A minibinder for ribosomal protein uL29 from Chloroflexota

The binder covers a mostly helical surface of the large ribosomal subunit protein uL29 from Chloroflexota. One target helix presents a row of aromatic side chains mixed with arginines and threonines. A further helical stretch adds isoleucine, arginine and lysine, and the C-terminal loop lies at one edge of the site.

Target sequence: MRVHDVRELNDDQLREELTKAYREYQNLRFRMTTNQLPDTNQPKLVRKSIARLKTIMRERGLDQ

Starting binder, 92 residues: MTLEEFEKLSLEEQKREISRTLYKIIDAVMEILDPLDDLNAKAKKIAKDDPKLKKEADKILKIIKKIFLTISQEIAPKHNEAIDVAREIAKQ

Here is the predicted structure of the unmutated complex.
């Protein structure tokens, strides 16, 4: 998710997206560990999305 | 923040602080994965390069795999449940 798209989310949507991203990252790590993830770049992209979401939340004073 | 500082917060601030603390625990768990990946790579190299230590390195690799599975199968689902409870509390 790009920074522009993240800035369009309201506060509740930001929290929901962060929760979804954390759960997706955990799933991708599990699949990586069990050799069920062919694209090992996917976990890195999700970590970057989490960082963007946390940055916008911090800017809005949400801090989760 | 200390318990004393927490007790001075309003109820709404306390609810948000509990959620924030749970997310800090998620971040800490994810940060453990990087050293585990590093140790896994080093143990694989030893297992390949040193016949005298191959058996011990293979034991380390099995332990690391169990740690990854425990995080994914046991810790993460229970932590997600705790986050869901904290979010419901914050909606009250």
């Amino acid at each position: 998710m790009r920074v522009h798209d993240v800035r369009e989310l309201n506060d509740d949507q930001l929290r929901e997206e962060l929760t979804k991203a954390y759960r997706e990252y955990q799933n991708l790590r599990f699949r990586m560990t069990t050799n069920q993830l062919p694209d090992t770049n996917q976990p890195k992209l999700v970590r970057k999305s989490i960082a963007r979401l946390k940055t916008i939340m911090r800017e809005r004073g949400l801090d989760q | 923040m200390t318990l004393e500082e927490f007790e001075k917060l309003s109820l709404e601030e306390q609810k948000r602080e509990i959620s924030r603390t749970l997310y800090k625990i998620i971040d800490a768990v994810m940060e453990i994965l990087d050293p585990l990946d590093d140790l896994n790579a080093k143990a694989k190299k030893i297992a390949k390069d040193d016949p005298k230590l191959k058996k011990e390195a293979d034991k380390i690799l099995k332990i690391i795999k169990k740690i990854f599975l425990t995080i994914s199968q046991e810790i993460a689902p229970k932590h997600n449940e705790a986050i869901d409870v904290a979010r419901e509390i914050a909606k009250q």

All structures and changes in binding described here come from computational prediction, with nothing measured in the lab.

The starting binder meets the target with its second and third helices. On the second, Tyr23, Ile26, Met30 and Leu33 lie along the target's Tyr22, Tyr25 and Arg29, while Asp27, Asp34 and Asp37 form salt bridges with target Lys54, Arg47 and Arg29, respectively. On the third, Leu69, Ser72 and Gln73 gather around target Phe30, and Asn80 and Asp84 engage target Arg23. Every mutation is in the binder, and each mutant is made from and compared with the parent sequence, the best design up to that point.

The first mutant has phenylalanine in place of Leu33, which rests against target Tyr25 and Arg29. The result is a large predicted gain, and this becomes the parent sequence. The ring keeps the same partners, while binder Tyr23 now reaches target Leu18 and binder Met30 reaches target Arg47. A broad, flat side chain probably fits against tyrosine and arginine better than a branched one does.

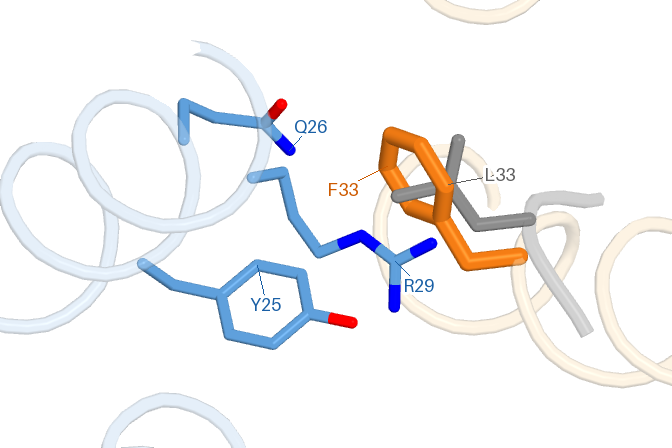
Phenylalanine in place of Leu33 beside target Tyr25, Gln26 and Arg29, with the old side chain gray, the new one orange and target residues blue. Each close-up shows one of several predicted models, with close polar atoms joined by dashes; the description keeps to bonds found in a majority of the models.

Next come isoleucine in place of Val29 and phenylalanine in place of Glu31, both on the second helix, where the old residues only graze target Gln26 and Arg47, respectively. The modelled interface improves, and both mutations are kept. Phe31 lies against target Arg47, whereas Ile29 has no consistent target contact. The ring is the more obvious explanation, but the two mutations are not tested separately.

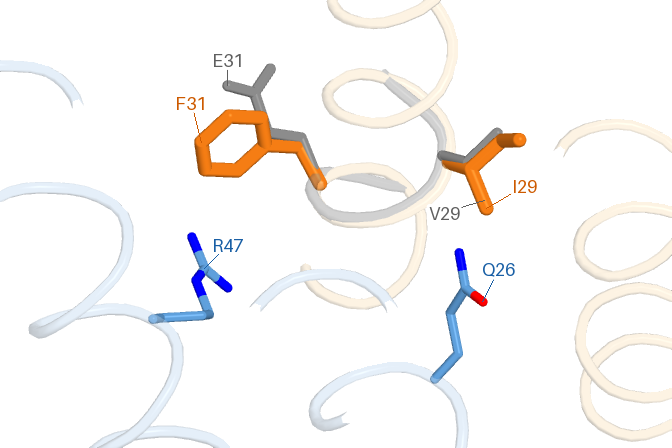
Phenylalanine in place of Glu31 and isoleucine in place of Val29, with target Gln26 and Arg47.

Phenylalanine in place of Tyr23 is paired with leucine in place of Phe33. The tyrosine touches target Leu18 and Tyr22 and hydrogen-bonds to Thr19, and Phe33 lies on target Tyr25 and Arg29. By the model, this mutant is far less likely to bind. Phe23 sits against target Arg15, Leu18 and Met57, Leu33 touches only target Tyr25, and binder Asp27 loses its hydrogen bond to target Tyr22. Undoing the favorable mutation at position 33 could account for much of the loss.

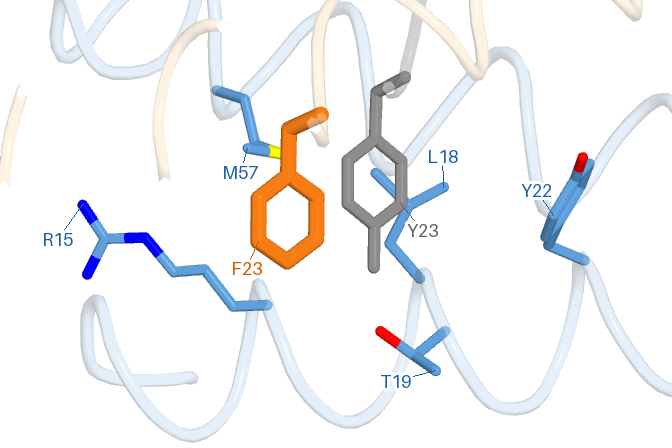
Phenylalanine in place of Tyr23, among target Arg15, Leu18, Thr19, Tyr22 and Met57.

Isoleucine in place of Phe33 changes only the residue facing target Tyr25 and Arg29. It is predicted to be deleterious, so phenylalanine stays. The isoleucine contacts target Arg47 instead, and binder Tyr23 and Asp27 lose their hydrogen bonds to target Thr19 and Tyr22. Changes this far along the helix suggest that the ring helps set how the binder sits.

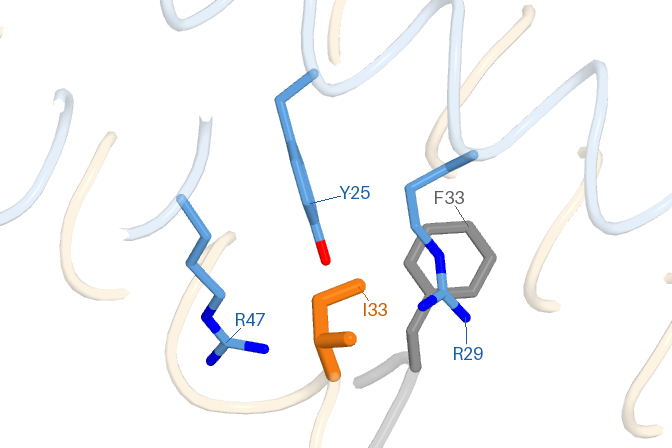
Isoleucine in place of Phe33, with target Tyr25, Arg29 and Arg47.

On the third helix, phenylalanine in place of Ser72 enlarges a residue that touches target Phe30. The modelled interface deteriorates sharply. The new ring still meets Phe30, but binder Gln73 no longer does, which suggests that there is too little room here for a bulky side chain.

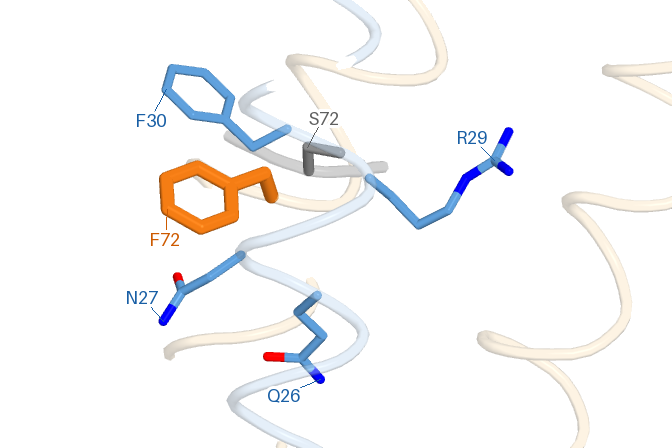
Phenylalanine in place of Ser72, near target Gln26, Asn27, Arg29 and Phe30.

Another mutant combines isoleucine in place of Phe33, opposite target Tyr25 and Arg29, with tyrosine in place of Arg87, a third-helix residue that forms a salt bridge with target Glu16 and a hydrogen bond with Thr19. The predicted loss is large. Ile33 keeps the old partners this time, and Tyr87 touches both of the arginine's partners, hydrogen-bonding to Glu16. Binder Tyr23 loses its bond to target Thr19. Since isoleucine alone costs less, the tyrosine probably adds to the penalty, perhaps through its rigid bulk.

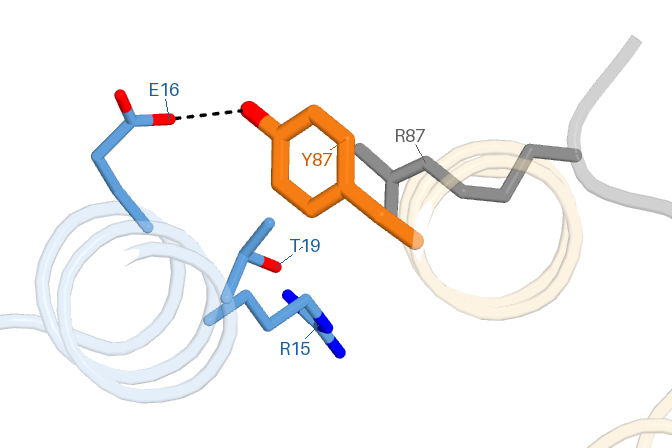
Tyrosine in place of Arg87 near target Arg15, Glu16 and Thr19, with the old binder laid onto the new pose.

Alanine in place of Arg16, a second-helix residue with no lasting target contact, comes with histidine in place of Phe31, which leans on target Arg47. The pair is predicted to be neutral, and the parent sequence stands. Ala16 also stays clear of the target, and His31 hydrogen-bonds to Arg47, so a polar contact may substitute for packing there.

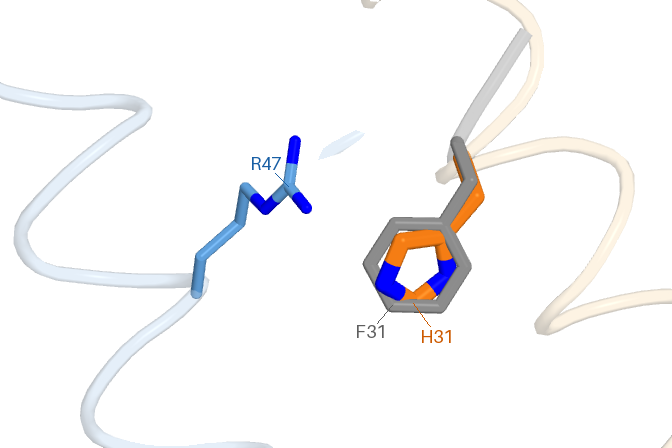
Histidine in place of Phe31, beside target Arg47.

Serine in place of Ile26 shrinks a second-helix side chain that lies against target Tyr22. This brings a predicted gain and is carried forward. Serine touches the same tyrosine, so the contacts do not explain the result. Possibly the smaller residue lets the helix settle more comfortably over the ring.

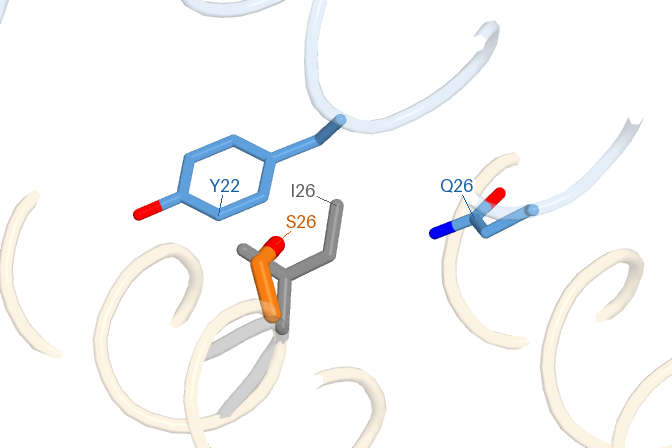
Serine in place of Ile26, with target Tyr22 and Gln26.

Two third-helix mutations follow: methionine in place of Phe68, which contacts target Thr33, and glutamine in place of Ile83, which only brushes target Arg23. The mutant is more likely to bind, by the model, and becomes the parent sequence. Both new residues keep the old contacts. Elsewhere, binder Ser19 gains a hydrogen bond to target Asp63, while binder Phe33 leaves target Tyr25 and binder Arg87 loses its salt bridge to target Glu16. This suggests a small shift of the binder, which cannot be assigned to either mutation alone.

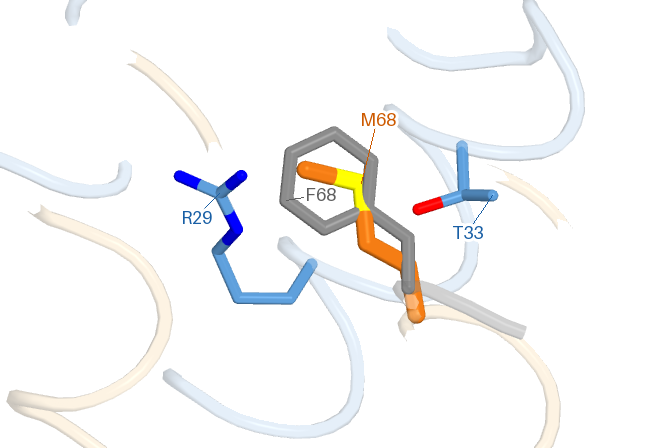
Methionine in place of Phe68, near target Arg29 and Thr33.

Proline in place of Phe31 and proline in place of Leu69 alter both contact helices, where Phe31 meets target Arg47 and Leu69 meets target Phe30 and Thr33. The pair is predicted to be strongly deleterious, and the model cannot place the binder on the target with any certainty. Proline lacks the backbone amide hydrogen that a helix uses for hydrogen bonding, so one or both helices are probably distorted.

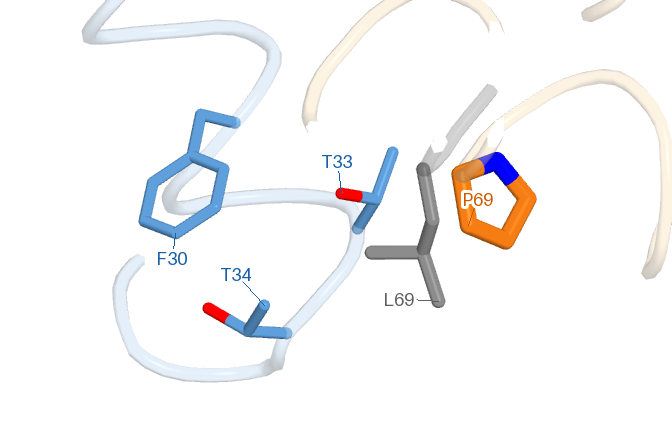
Proline in place of Leu69, with target Phe30, Thr33 and Thr34.

Valine in place of Arg20, on the second helix against target Asp63, is joined by glutamine in place of Met68, against target Thr33. Predicted binding is essentially unchanged, and neither is kept. Val20 touches target Asp63 and Gln64, and Gln68 still meets Thr33. Binder Ser19 loses its hydrogen bond, but binder Tyr23 bonds to the backbone of target Arg15 and binder Arg87 regains its salt bridge. These exchanges at the edge may cancel out.

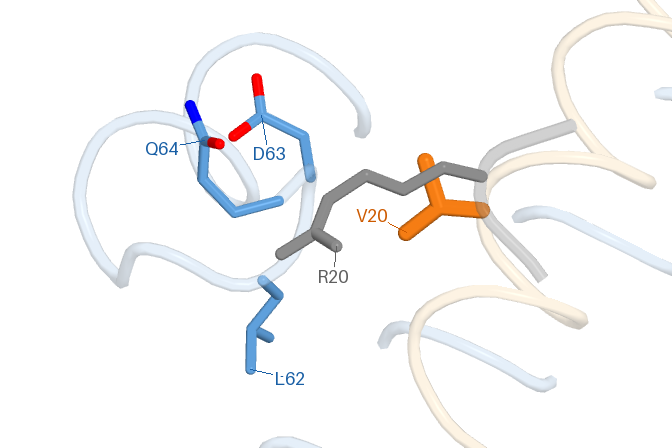
Valine in place of Arg20, beside target Leu62, Asp63 and Gln64.

Asparagine in place of Leu69 puts a polar group of similar size where leucine rests on target Phe30 and Thr33. A large predicted loss follows. The asparagine hydrogen-bonds to Thr33 but gives up Phe30, and new contacts elsewhere, including those of binder Met30 and Phe33 with target Tyr25, do not compensate. Nonpolar cover for the target's Phe30 appears to matter more than the added bond.

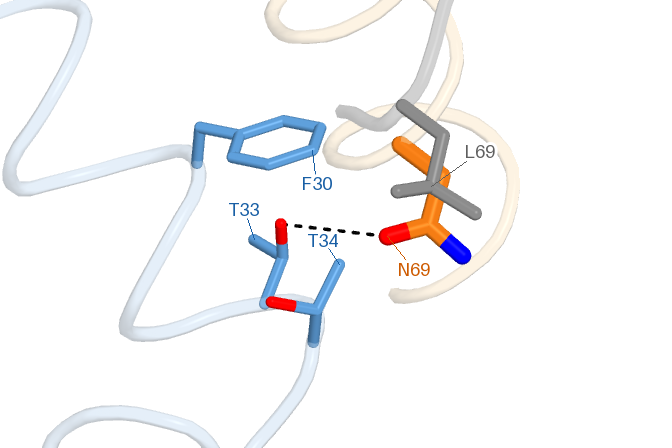
Asparagine in place of Leu69, with target Phe30, Thr33 and Thr34.

Alanine in place of Arg20 and leucine in place of Phe31 trim the residues touching target Asp63 and Arg47. The modelled interface holds level, so the parent sequence remains. Ala20 makes no regular contact and Leu31 scarcely reaches Arg47, while binder Gln83 gains a hydrogen bond to target Arg23 and binder Tyr23 gains one to the backbone of target Arg15. Neither of the original side chains seems essential.

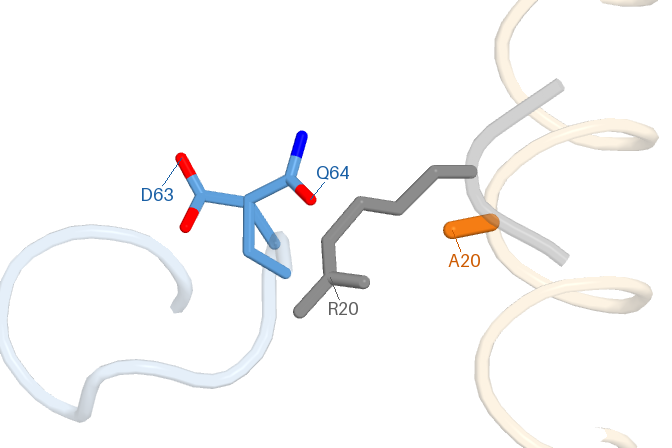
Alanine in place of Arg20, near target Asp63 and Gln64.

Glutamate in place of Arg87 reverses the charge of a residue that, in this parent sequence, only skims target Thr19. The mutation is predicted to be neutral and is not adopted. Glutamate makes the same marginal contact, and binder Ser19 loses its hydrogen bond to target Asp63. Charge apparently counts for little at this peripheral position.

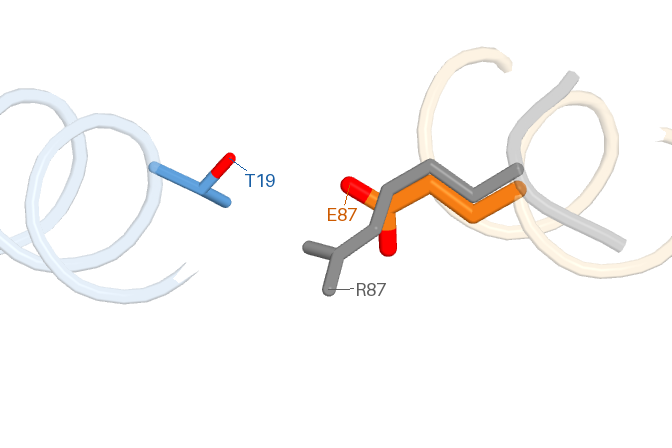
Glutamate in place of Arg87, beside target Thr19.

Tryptophan in place of Met30 changes a second-helix residue that sits among target Tyr22, Tyr25, Arg47 and Ile50. By the model, binding becomes much less likely. Tryptophan reaches the same residues, but binder Asp27 no longer rests against target Tyr22 and binder Ser19 loses its hydrogen bond. A flexible methionine can probably follow the shape of this hollow in a way that the large, rigid indole cannot.

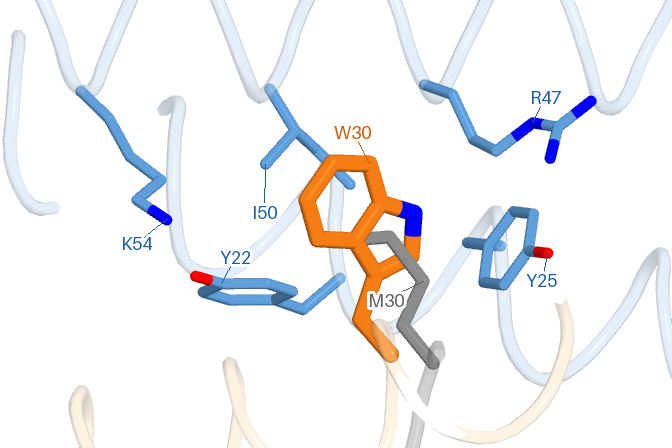
Tryptophan in place of Met30, among target Tyr22, Tyr25, Arg47, Ile50 and Lys54.

Leucine in place of Phe33, which now touches target Arg29, is combined with tryptophan in place of Asp34, the salt-bridge partner of target Arg47. The modelled interface deteriorates severely. Leu33 contacts target Tyr25 instead, and Trp34 spreads over target Tyr25, Arg47 and Ile50. Binder Asp38 takes over the salt bridge, while binder Met30 loses touch with Arg47. The indole may crowd the methionine, but leucine at position 33 is already disfavored, so the tryptophan's share is uncertain.

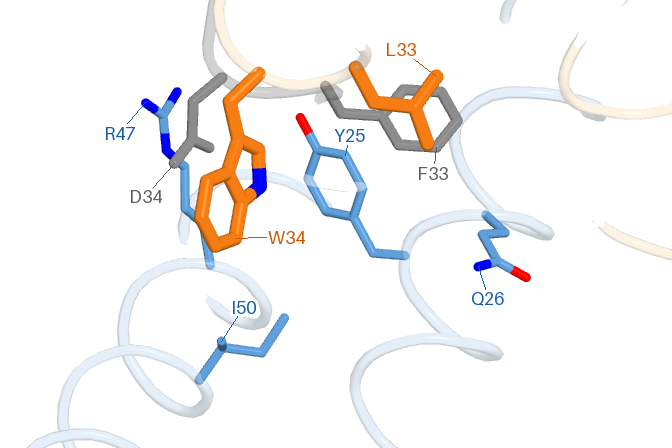
Tryptophan in place of Asp34 and leucine in place of Phe33 near target Tyr25, Gln26, Arg47 and Ile50, with the old binder laid onto the new pose.

Aspartate in place of Phe33, against target Arg29, comes with tryptophan in place of Ser72, against target Phe30. Together they give a large predicted loss. Asp33 forms a salt bridge with Arg29 and a hydrogen bond with target Tyr25, and Trp72 touches target Tyr25, Gln26, Arg29 and Phe30. Despite these added contacts, the mutant removes the ring at position 33 and adds bulk at position 72, and earlier mutants suggest that either could be costly.

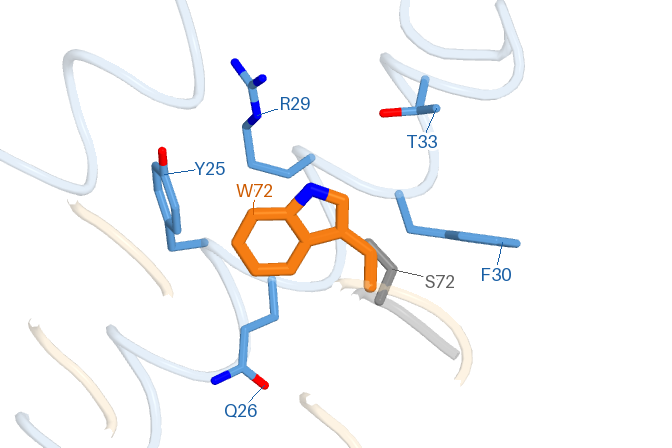
Tryptophan in place of Ser72, with target Tyr25, Gln26, Arg29, Phe30 and Thr33.

Phenylalanine in place of Tyr23, this time alone, removes the hydroxyl from a ring that touches target Leu18, Tyr22, Asp63 and Gln64. The mutant is about as likely to bind, by the model, and the parent sequence is retained. Phe23 keeps Leu18 and Tyr22 and trades the loop for target Arg15 and Thr19. The hydroxyl seems dispensable here, which points to position 33 as the cause of the earlier paired loss, although the parent sequence has changed since then.

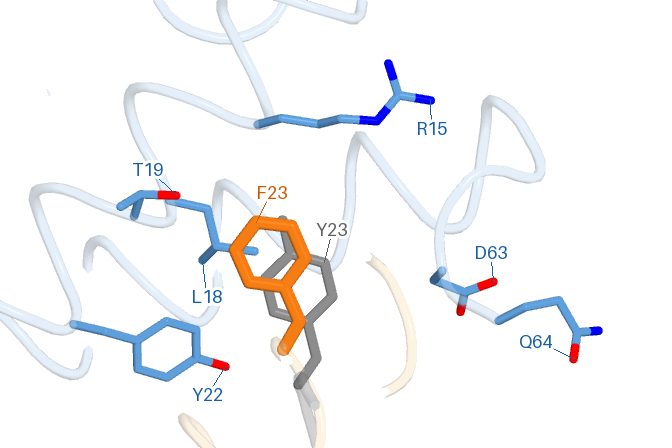
Phenylalanine in place of Tyr23, with target Arg15, Leu18, Thr19, Tyr22, Asp63 and Gln64.

The best design overall is the mutant that introduces Met68 and Gln83, which also carries Ser26, Ile29, Phe31 and Phe33. It shows a large predicted gain over the start, and its interface is modelled with confidence.

Final binder: MTLEEFEKLSLEEQKREISRTLYKISDAIMFIFDPLDDLNAKAKKIAKDDPKLKKEADKILKIIKKIMLTISQEIAPKHNEAQDVAREIAKQ

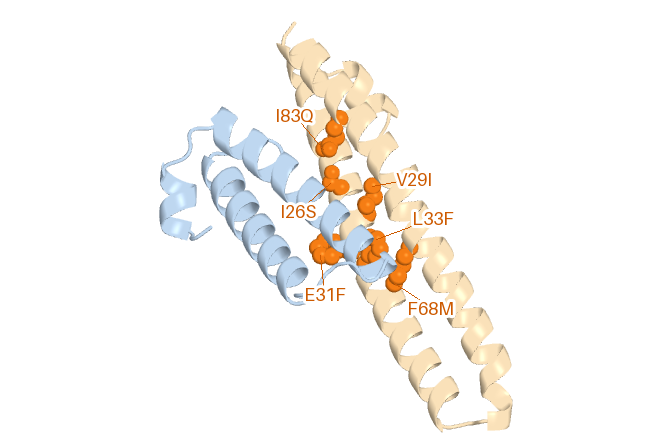
The whole final complex, with the target pale blue, the binder pale orange and side chains that differ from the start as orange spheres.

Against this target, the predictions favor two helices with side chains sized to fit around its exposed rings. On the binder's second helix, that means phenylalanine at position 33 against target Arg29, a flexible methionine at 30 among target Tyr22, Tyr25, Arg47 and Ile50, and a small serine at 26 over target Tyr22. Either tyrosine or phenylalanine serves at 23. On the third helix, a nonpolar leucine at 69 and a small residue at 72 suit target Phe30. Binder Asp27, Asp34, Asp37 and Asp84 pair with target Lys54, Arg47, Arg29 and Arg23, though no mutant isolates their contributions. Binder positions 16, 20, 31, 68 and 87 each accept some variation with little predicted effect. The predictions argue against large aromatics at 30 or 72, an aliphatic residue at 33, a polar one at 69 and proline within the contact helices.